Q: The target is an Asp23/Gls24 family envelope stress response protein from Georgenia, possibly just one domain of it: MAEQRGAVRVTDRVVERIARTAVLQVDGVAPEGSTTGAIGGALGRTYPRVDCTVAGDHVRVSVEIEMLWPASAARVAREVQEAVADQLGRYAGLRADTVHVLVARVAAAAQEPRRVQ

The starting design is a nanobody: QVQLQESGGGLVQAGGSLRLSCAASGNILSKHINGWYRQAPGKEREFVAAISSDDNTGYADSVKGRFTISRDNAKNTVYLQMNSLKPEDTAVYYCASGNRYYWGQGTQVTVSS

The two are predicted to dock like this:
């Protein structure tokens, strides 16, 4: 128990979870475990990949995503940046001075559909 | 628990038209990219058309100018208007939504010469 009872403490794990959730809400960001889930999971290459570095009340965020065409890469990247900064500010009280977004893959068409079976 | 249900498939003569519908059991279509895919016998499933939440659309080259994707958020339904149909368009057509996490069971489209 840190400074006081009832105070909300935000761990690095919570910060990462808030950012990941924000990323996944943006239209055009592929869900976790999509086309690369089975193979990517075996190699540790699942998207989105989120890294947060907290210093005081500031955070630096790096995000790698798989994007779904025909979503615009420029729009998706901008909305990810905005959503991450907003959600970290709102729910963690952190100021995201830098949110770097890398579109690591573009899924132009589904070649192997993921069925809900 | 989200289910997608395609309808509107059938047998049509070349040059004819069909309109496919994809209805969702949840209110997810307005917030997600939605798409149509098709699979002909002996071929891999291929992309046909998709529409993003802000109405950006994309089409496979083989259907561009003949097919139109649209969305009615009030009815929670995505449509594929297929005009100038060719025998090569014969396939099972699948609807996908939720950043392509959810798929329907498919509807058969058969275009006769």
């Amino acid at each position: 128990m840190a400074e006081q009872r009832g105070a909300v403490r935000v761990t690095d794990r919570v910060v990462e979870r808030i950012a990941r959730t924000a990323v996944l809400q943006v239209d055009g960001v592929a869900p976790e475990g999509s086309t690369t889930g089975a193979i990517g999971g075996a190699l540790g290459r699942t998207y989105p990949r989120v890294d947060c570095t907290v210093a005081g009340d500031h955070v630096r965020v790096s995000v790698e995503i798989e994007m779904l065409w025909p979503a615009s890469a420029a729009r998706v990247a901008r909305e990810v940046q905005e959503a991450v900064a907003d959600q970290l500010g709102r729910y963690a009280g952190l100021r995201a001075d830098t949110v770097h977004v890398l579109v690591a893959r573009v899924a132009a068409a589904a070649q192997e559909p993921r069925r809900v079976q | 628990q989200v289910q997608l249900q395609e309808s509107g498939g059938g047998l049509v003569q070349a040059g004819g038209s069909l309109r496919l519908s994809c209805a969702a059991s949840g209110n997810i279509l307005s917030k997600h990219i939605n798409g149509w895919y098709r699979q002909a016998p002996g071929k891999e499933r291929e992309f046909v058309a998709a529409i993003s939440s802000d109405d950006n659309t994309g089409y496979a080259d083989s259907v561009k100018g003949r097919f139109t994707i649209s969305r009615d958020n009030a009815k929670n339904t995505v449509y594929l208007q297929m005009n100038s149909l060719k025998p090569e368009d014969t396939a099972v057509y699948y609807c996908a939504s939720g950043n392509r996490y959810y798929w329907g069971q498919g509807t058969q489209v058969t275009v006769s010469s």

How does it sit?

A: All structures and outcomes here are computed, not measured. Residues are numbered sequentially along each chain, without an antibody scheme.

The nanobody lies mostly against target loops. In CDR1, I33 contacts the target's L68 and P70, and its backbone hydrogen-bonds to D27. In CDR2, S53 bonds to the target's D27, and D54 pairs with R75 on a helix. In CDR3, N99 bonds to the backbone of the target's G28 and V29, while Y101 rests on P31. Framework residues Y37 and F47 cover the target's W69, A109 and A110.

Q: What does D54E do? The aspartate forms a salt bridge with the target's R75 but sits near its like-charged D27.

A: Predicted affinity rises sharply. Glutamate keeps the bridge, contacts the target's S72 and bonds to its backbone. The extra methylene probably carries the charge clear of D27. This becomes the reference, the best design so far, on which further substitutions are made.

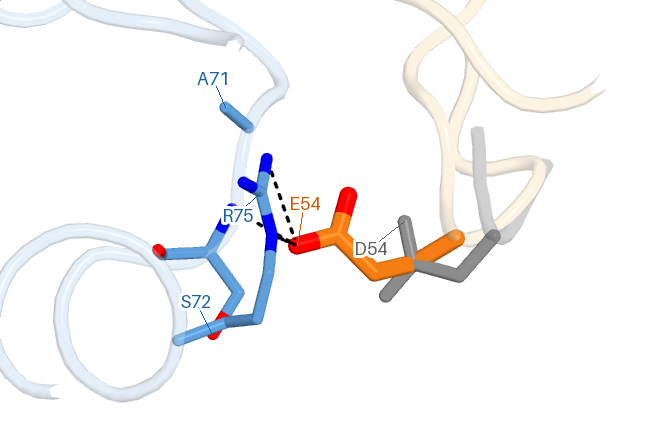
D54E near the target's A71, S72 and R75, with the old binder laid onto the new pose; the old side chain is gray, the new orange and target residues blue. Dashes in these pictures mark polar contacts in a single prediction; the text goes by what most predictions agree on, which may be fewer bonds.

Q: And H32R in CDR1, where histidine touches and hydrogen-bonds to the target's D27?

A: It ranks worse and is dropped. Arginine only grazes D27, the pose shifts, and the binder's N99 loses bonds to the target's V26 and G28. An opposite charge nearby apparently cannot replace a well-placed hydrogen bond.

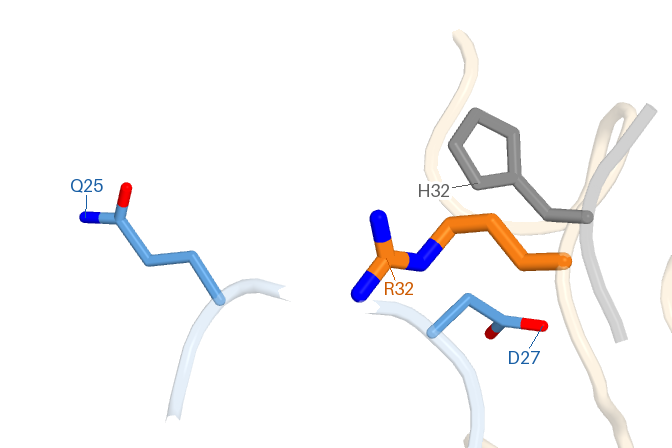
H32R beside the target's Q25 and D27.

Q: What about T57S with R100V? T57 in CDR2 skims the target's P70; R100 in CDR3 contacts P31 and L68 and bonds to the A109 backbone.

A: Predicted affinity is much lower. Serine still skims P70, valine finds no steady contact, and the pose moves. Losing arginine's reach may matter, but the two effects cannot be separated.

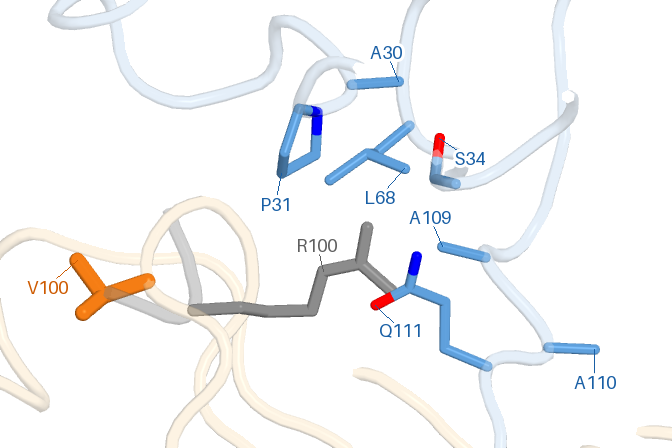
R100V with the target's P31, L68 and A109.

Q: How do H32I and Y101F fare together? H32 bonds to the target's D27, and Y101 lies against P31.

A: The design ranks worse. Both new residues keep those neighbors, but isoleucine cannot hydrogen-bond to D27. That is a plausible cause, though tyrosine's hydroxyl disappears too.

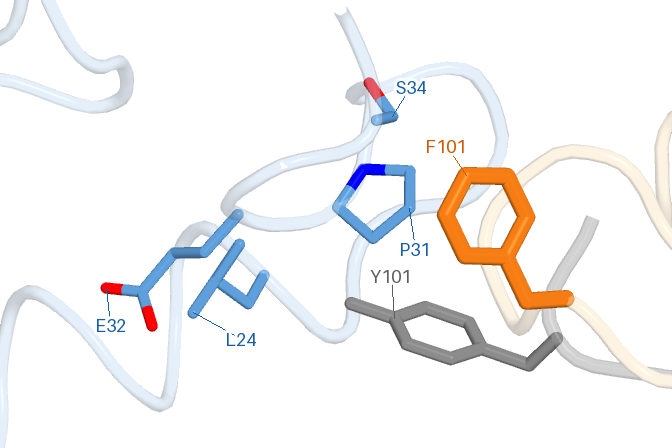
Y101F near the target's L24 and P31.

Q: G58 in CDR2 only brushes the target's W69 and P70. What happens with G58S?

A: Predicted affinity falls steeply. Serine bonds to W69 and touches P70, but the binder's F47 loses the target's W69 and A108, and I33 loses D27. Even a small side chain seems to crowd this spot.

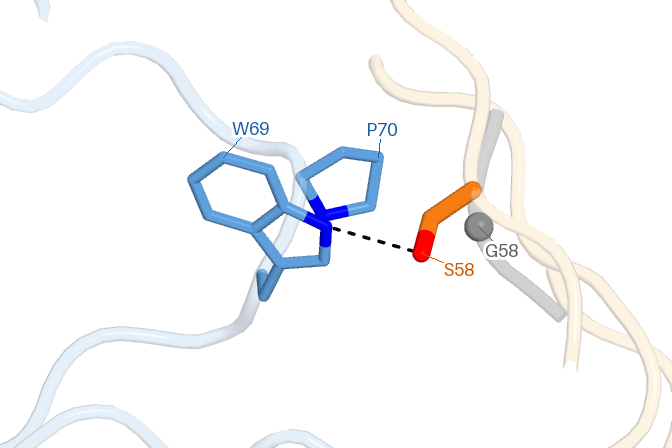
G58S facing the target's W69 and P70.

Q: What of E54D with R100K? E54 holds the target's S72 and R75, while R100 reaches P31, L68 and A109.

A: It ranks far worse, and no reliable pose emerges. Both charges are preserved, yet returning to aspartate presumably forfeits the earlier gain. Lysine's share is unknown.

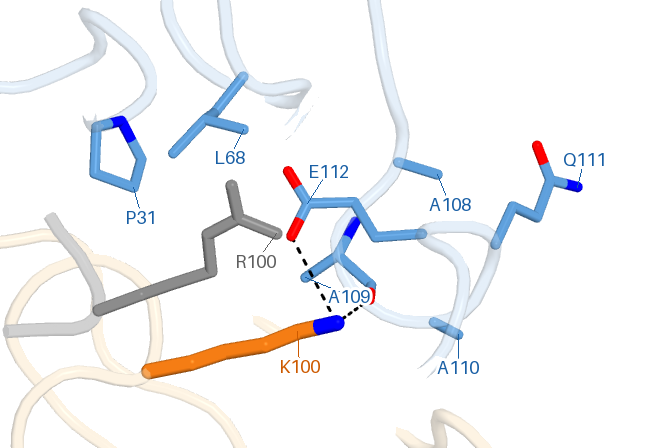
R100K near the target's P31, L68 and A109.

Q: Suppose H32R comes with I33R. H32 bonds to the target's D27; I33 contacts D27 and L68, with a backbone bond to D27.

A: Predicted affinity rises, making this the reference. R33 keeps the backbone bond and the L68 contact, and adds a bond to the target's W69 backbone. R32 hardly meets D27. Since H32R alone ranks worse, the gain likely comes from R33, whose long chain can both pack and donate hydrogen bonds.

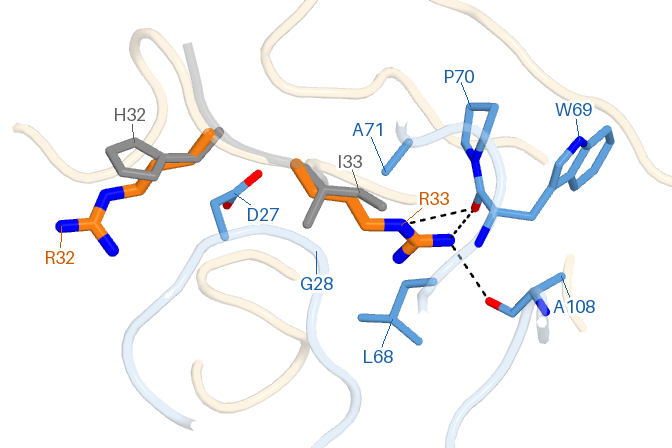
I33R and H32R with the target's D27, L68 and W69.

Q: What does Y101R do to the ring resting on the target's P31?

A: The ranking is about the same, so tyrosine stays. Arginine makes no lasting contact, suggesting that this ring contributes little.

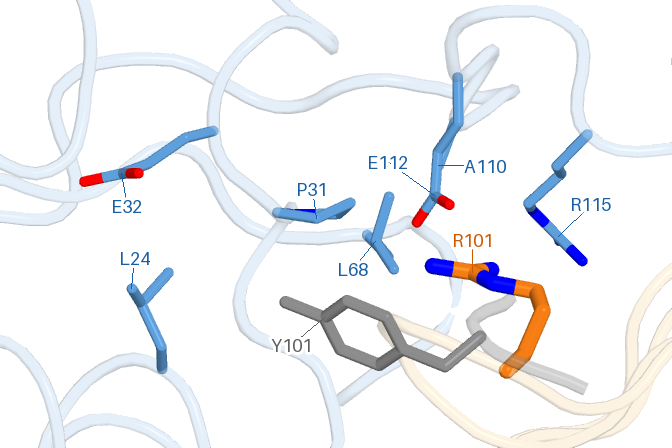
Y101R near the target's P31, E32 and E112.

Q: And R100Y? In this reference, R100 bonds to the target's A109 backbone.

A: Predicted affinity is essentially unchanged, and the substitution is not kept. Tyrosine settles against the target's P31, perhaps trading one modest contact for another.

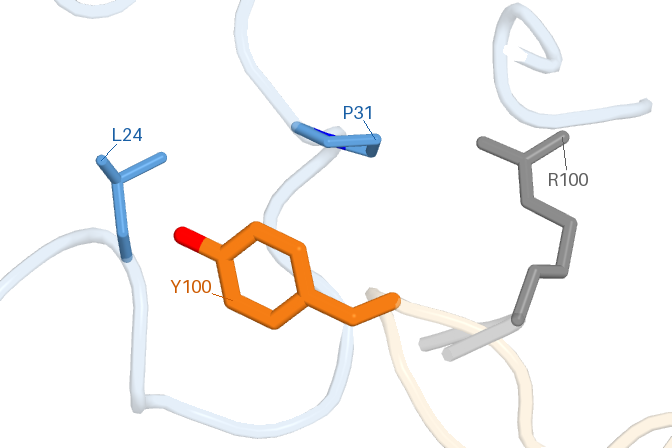
R100Y by the target's L24 and P31, with the old binder laid onto the new pose.

Q: How about T57L with R100L? T57 skims the target's P70, and R100 has that bond to A109.

A: This design ranks better and becomes the reference. L100 lies against A109, while L57 still only skims P70. Nonpolar packing on alanine may help, but neither leucine is tested alone.

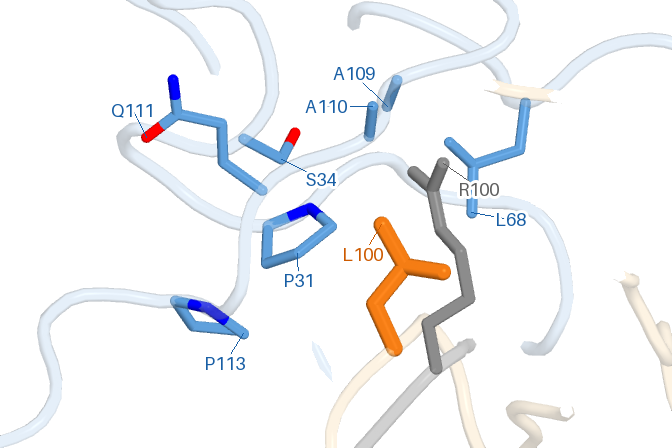
R100L among the target's P31, L68 and A109.

Q: E54 contacts the target's A71, bonds to the S72 backbone and pairs with R75. What follows from E54R?

A: Predicted affinity falls. Arginine finds a salt bridge with the target's E79 but puts positive charge beside R75, and the binder's S52 and N56 lose their hold on A71 and P70. The new bridge apparently does not cover those costs.

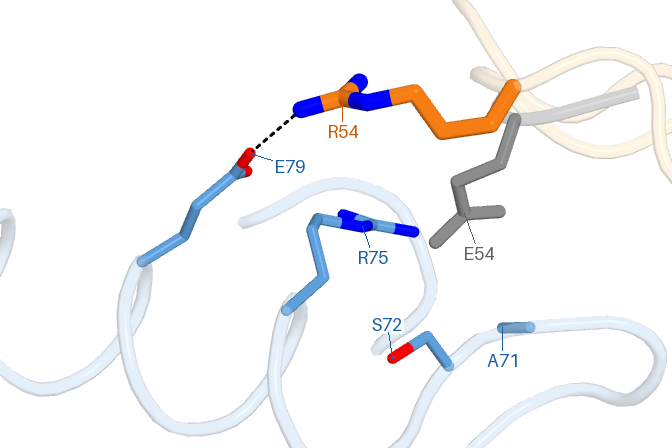
E54R with the target's S72, R75 and E79.

Q: What about Y59H in CDR2, where tyrosine just grazes the target's W69?

A: It ranks about level and is not adopted. Histidine is equally peripheral, and the binder's R33 loses a bond to the target's A108 backbone without evident cost.

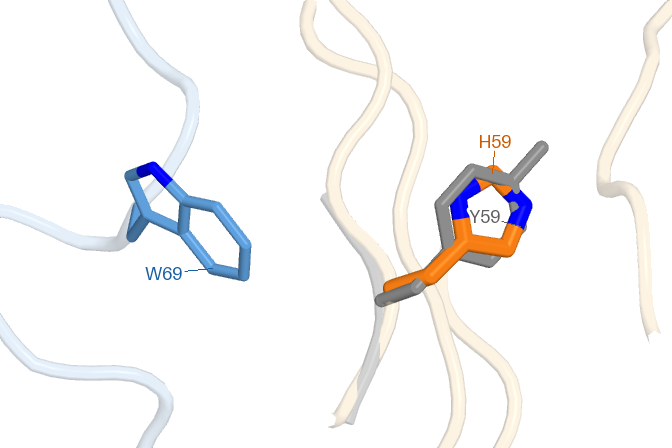
Y59H beside the target's W69.

Q: And S52G with G58S? S52 in CDR2 sits against the target's P70 and A71, while G58 brushes W69 and P70.

A: Predicted affinity is far lower, with no dependable pose. G58S is already damaging alone, so this says little about S52G.

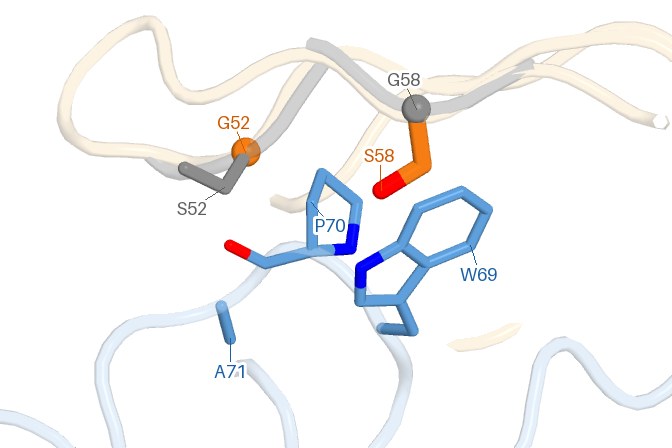
S52G and G58S by the target's W69, P70 and A71, with the variant laid onto the earlier pose.

Q: What happens with N99F and L100S? N99 bonds to the target's backbone at L24, V26, G28 and V29, and contacts D27 and L68; L100 touches A109.

A: The design ranks far worse and has no trustworthy pose. Phenylalanine cannot make the amide's hydrogen bonds, a likely cause, although L100S may contribute.

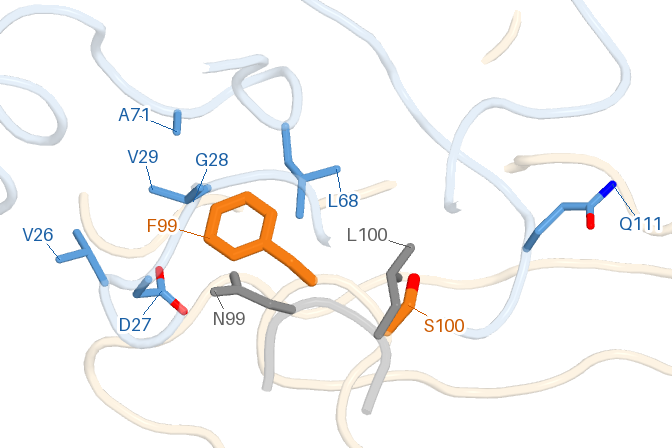
N99F and L100S near the target's V26, G28 and V29, with the variant laid onto the earlier pose.

Q: S53 now hydrogen-bonds to the target's R75. What does S53I do?

A: Predicted affinity holds about steady, and serine is retained. Isoleucine leans on the target's D27 and R75, possibly offsetting the lost bond, while R33 again releases the target's A108.

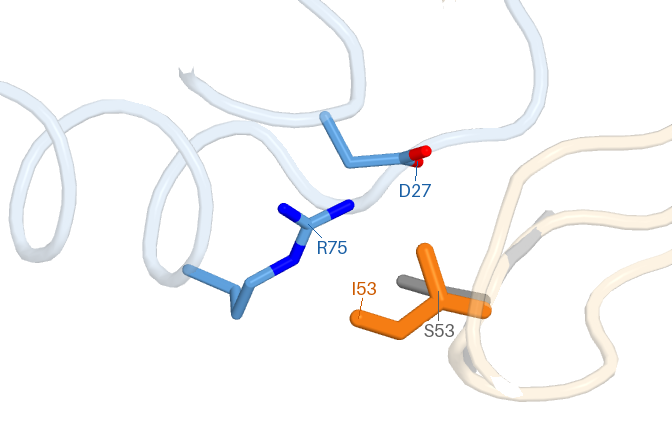
S53I with the target's D27 and R75.

Q: And R33V? Arginine contacts the target's L68 and bonds to the W69 and A108 backbone, while its own backbone bonds to D27.

A: It ranks worse. Valine keeps only the D27 bond. The framework also loses two links, from Y37 to the target's A108 and from R45 to its E112. This supports a role for arginine's length and polar tip.

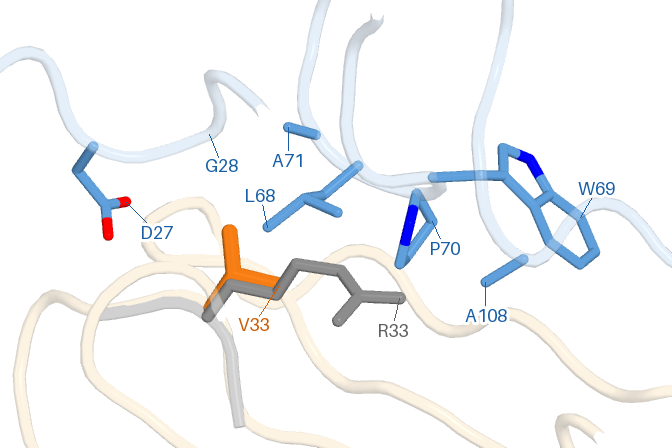
R33V with the target's D27, L68, W69 and A108.

Q: How does Y59S with N99L fare? Y59 grazes the target's W69, and N99 bonds along its backbone between L24 and V29.

A: Predicted affinity drops a long way. S59 remains marginal, L99 makes only glancing contacts, and the binder's Y37, R45 and Y101 lose contacts too. Leucine resembles asparagine in size, so missing polarity is the likelier explanation, though Y59S is not excluded.

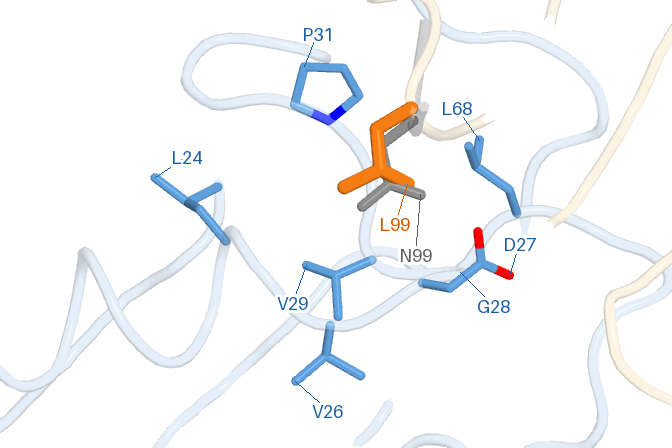
N99L near the target's L24, V26, G28 and V29.

Q: What about E54T with N99I? E54 grips the target's S72 and R75, and N99 has those backbone bonds.

A: It ranks far worse, with no convincing pose. Threonine lacks the charge to pair with R75, and isoleucine has no polar side chain to offer the loop. Either loss could be responsible.

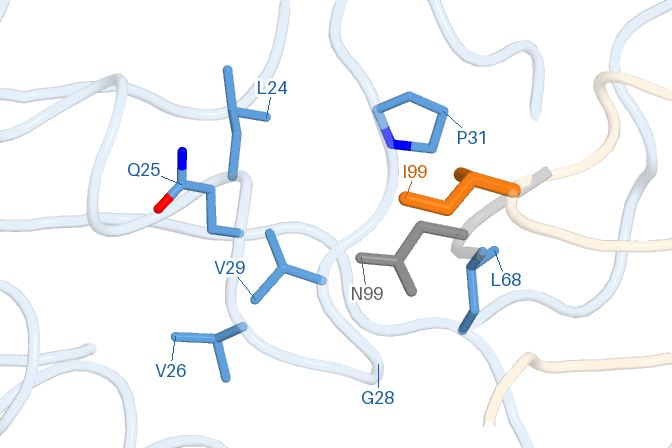
N99I by the target's V26, G28 and V29.

Q: Which design ranks best overall?

A: The one carrying D54E, H32R, I33R, T57L and R100L: QVQLQESGGGLVQAGGSLRLSCAASGNILSKRRNGWYRQAPGKEREFVAAISSEDNLGYADSVKGRFTISRDNAKNTVYLQMNSLKPEDTAVYYCASGNLYYWGQGTQVTVSS

Its predicted affinity is far higher than the starting design's, and its interface is modelled with confidence.

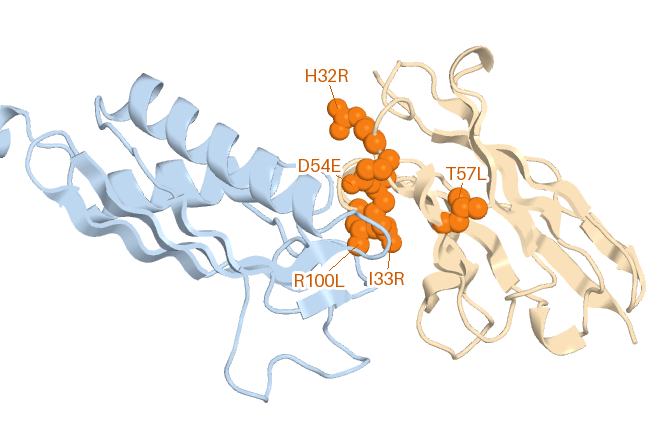
The whole final complex, with the target pale blue, the binder pale orange and side chains that differ from the start as orange spheres.

Q: What does this target want from a binder?

A: The predictions favor polar side chains that reach its exposed loop backbone. Glutamate at binder position 54 has the length and charge to engage both S72 and R75 on the target. Arginine at 33 lies along the target's L68 and bonds to the W69 backbone. Asparagine at 99 appears to anchor the target's L24 to V29 stretch, although its replacements all come paired with other substitutions. Glycine at 58 seems to leave room for the binder's F47 to meet the target's W69.

Leucines at 57 and 100 are favored as a pair, while 53, 59 and 101 tolerate the single substitutions tried. The predictions argue against shortening or reversing the acid at 54, valine at 33, serine at 58 and, probably, nonpolar residues at 99. Arginine at 32 is disfavored alone and is carried forward only alongside R33.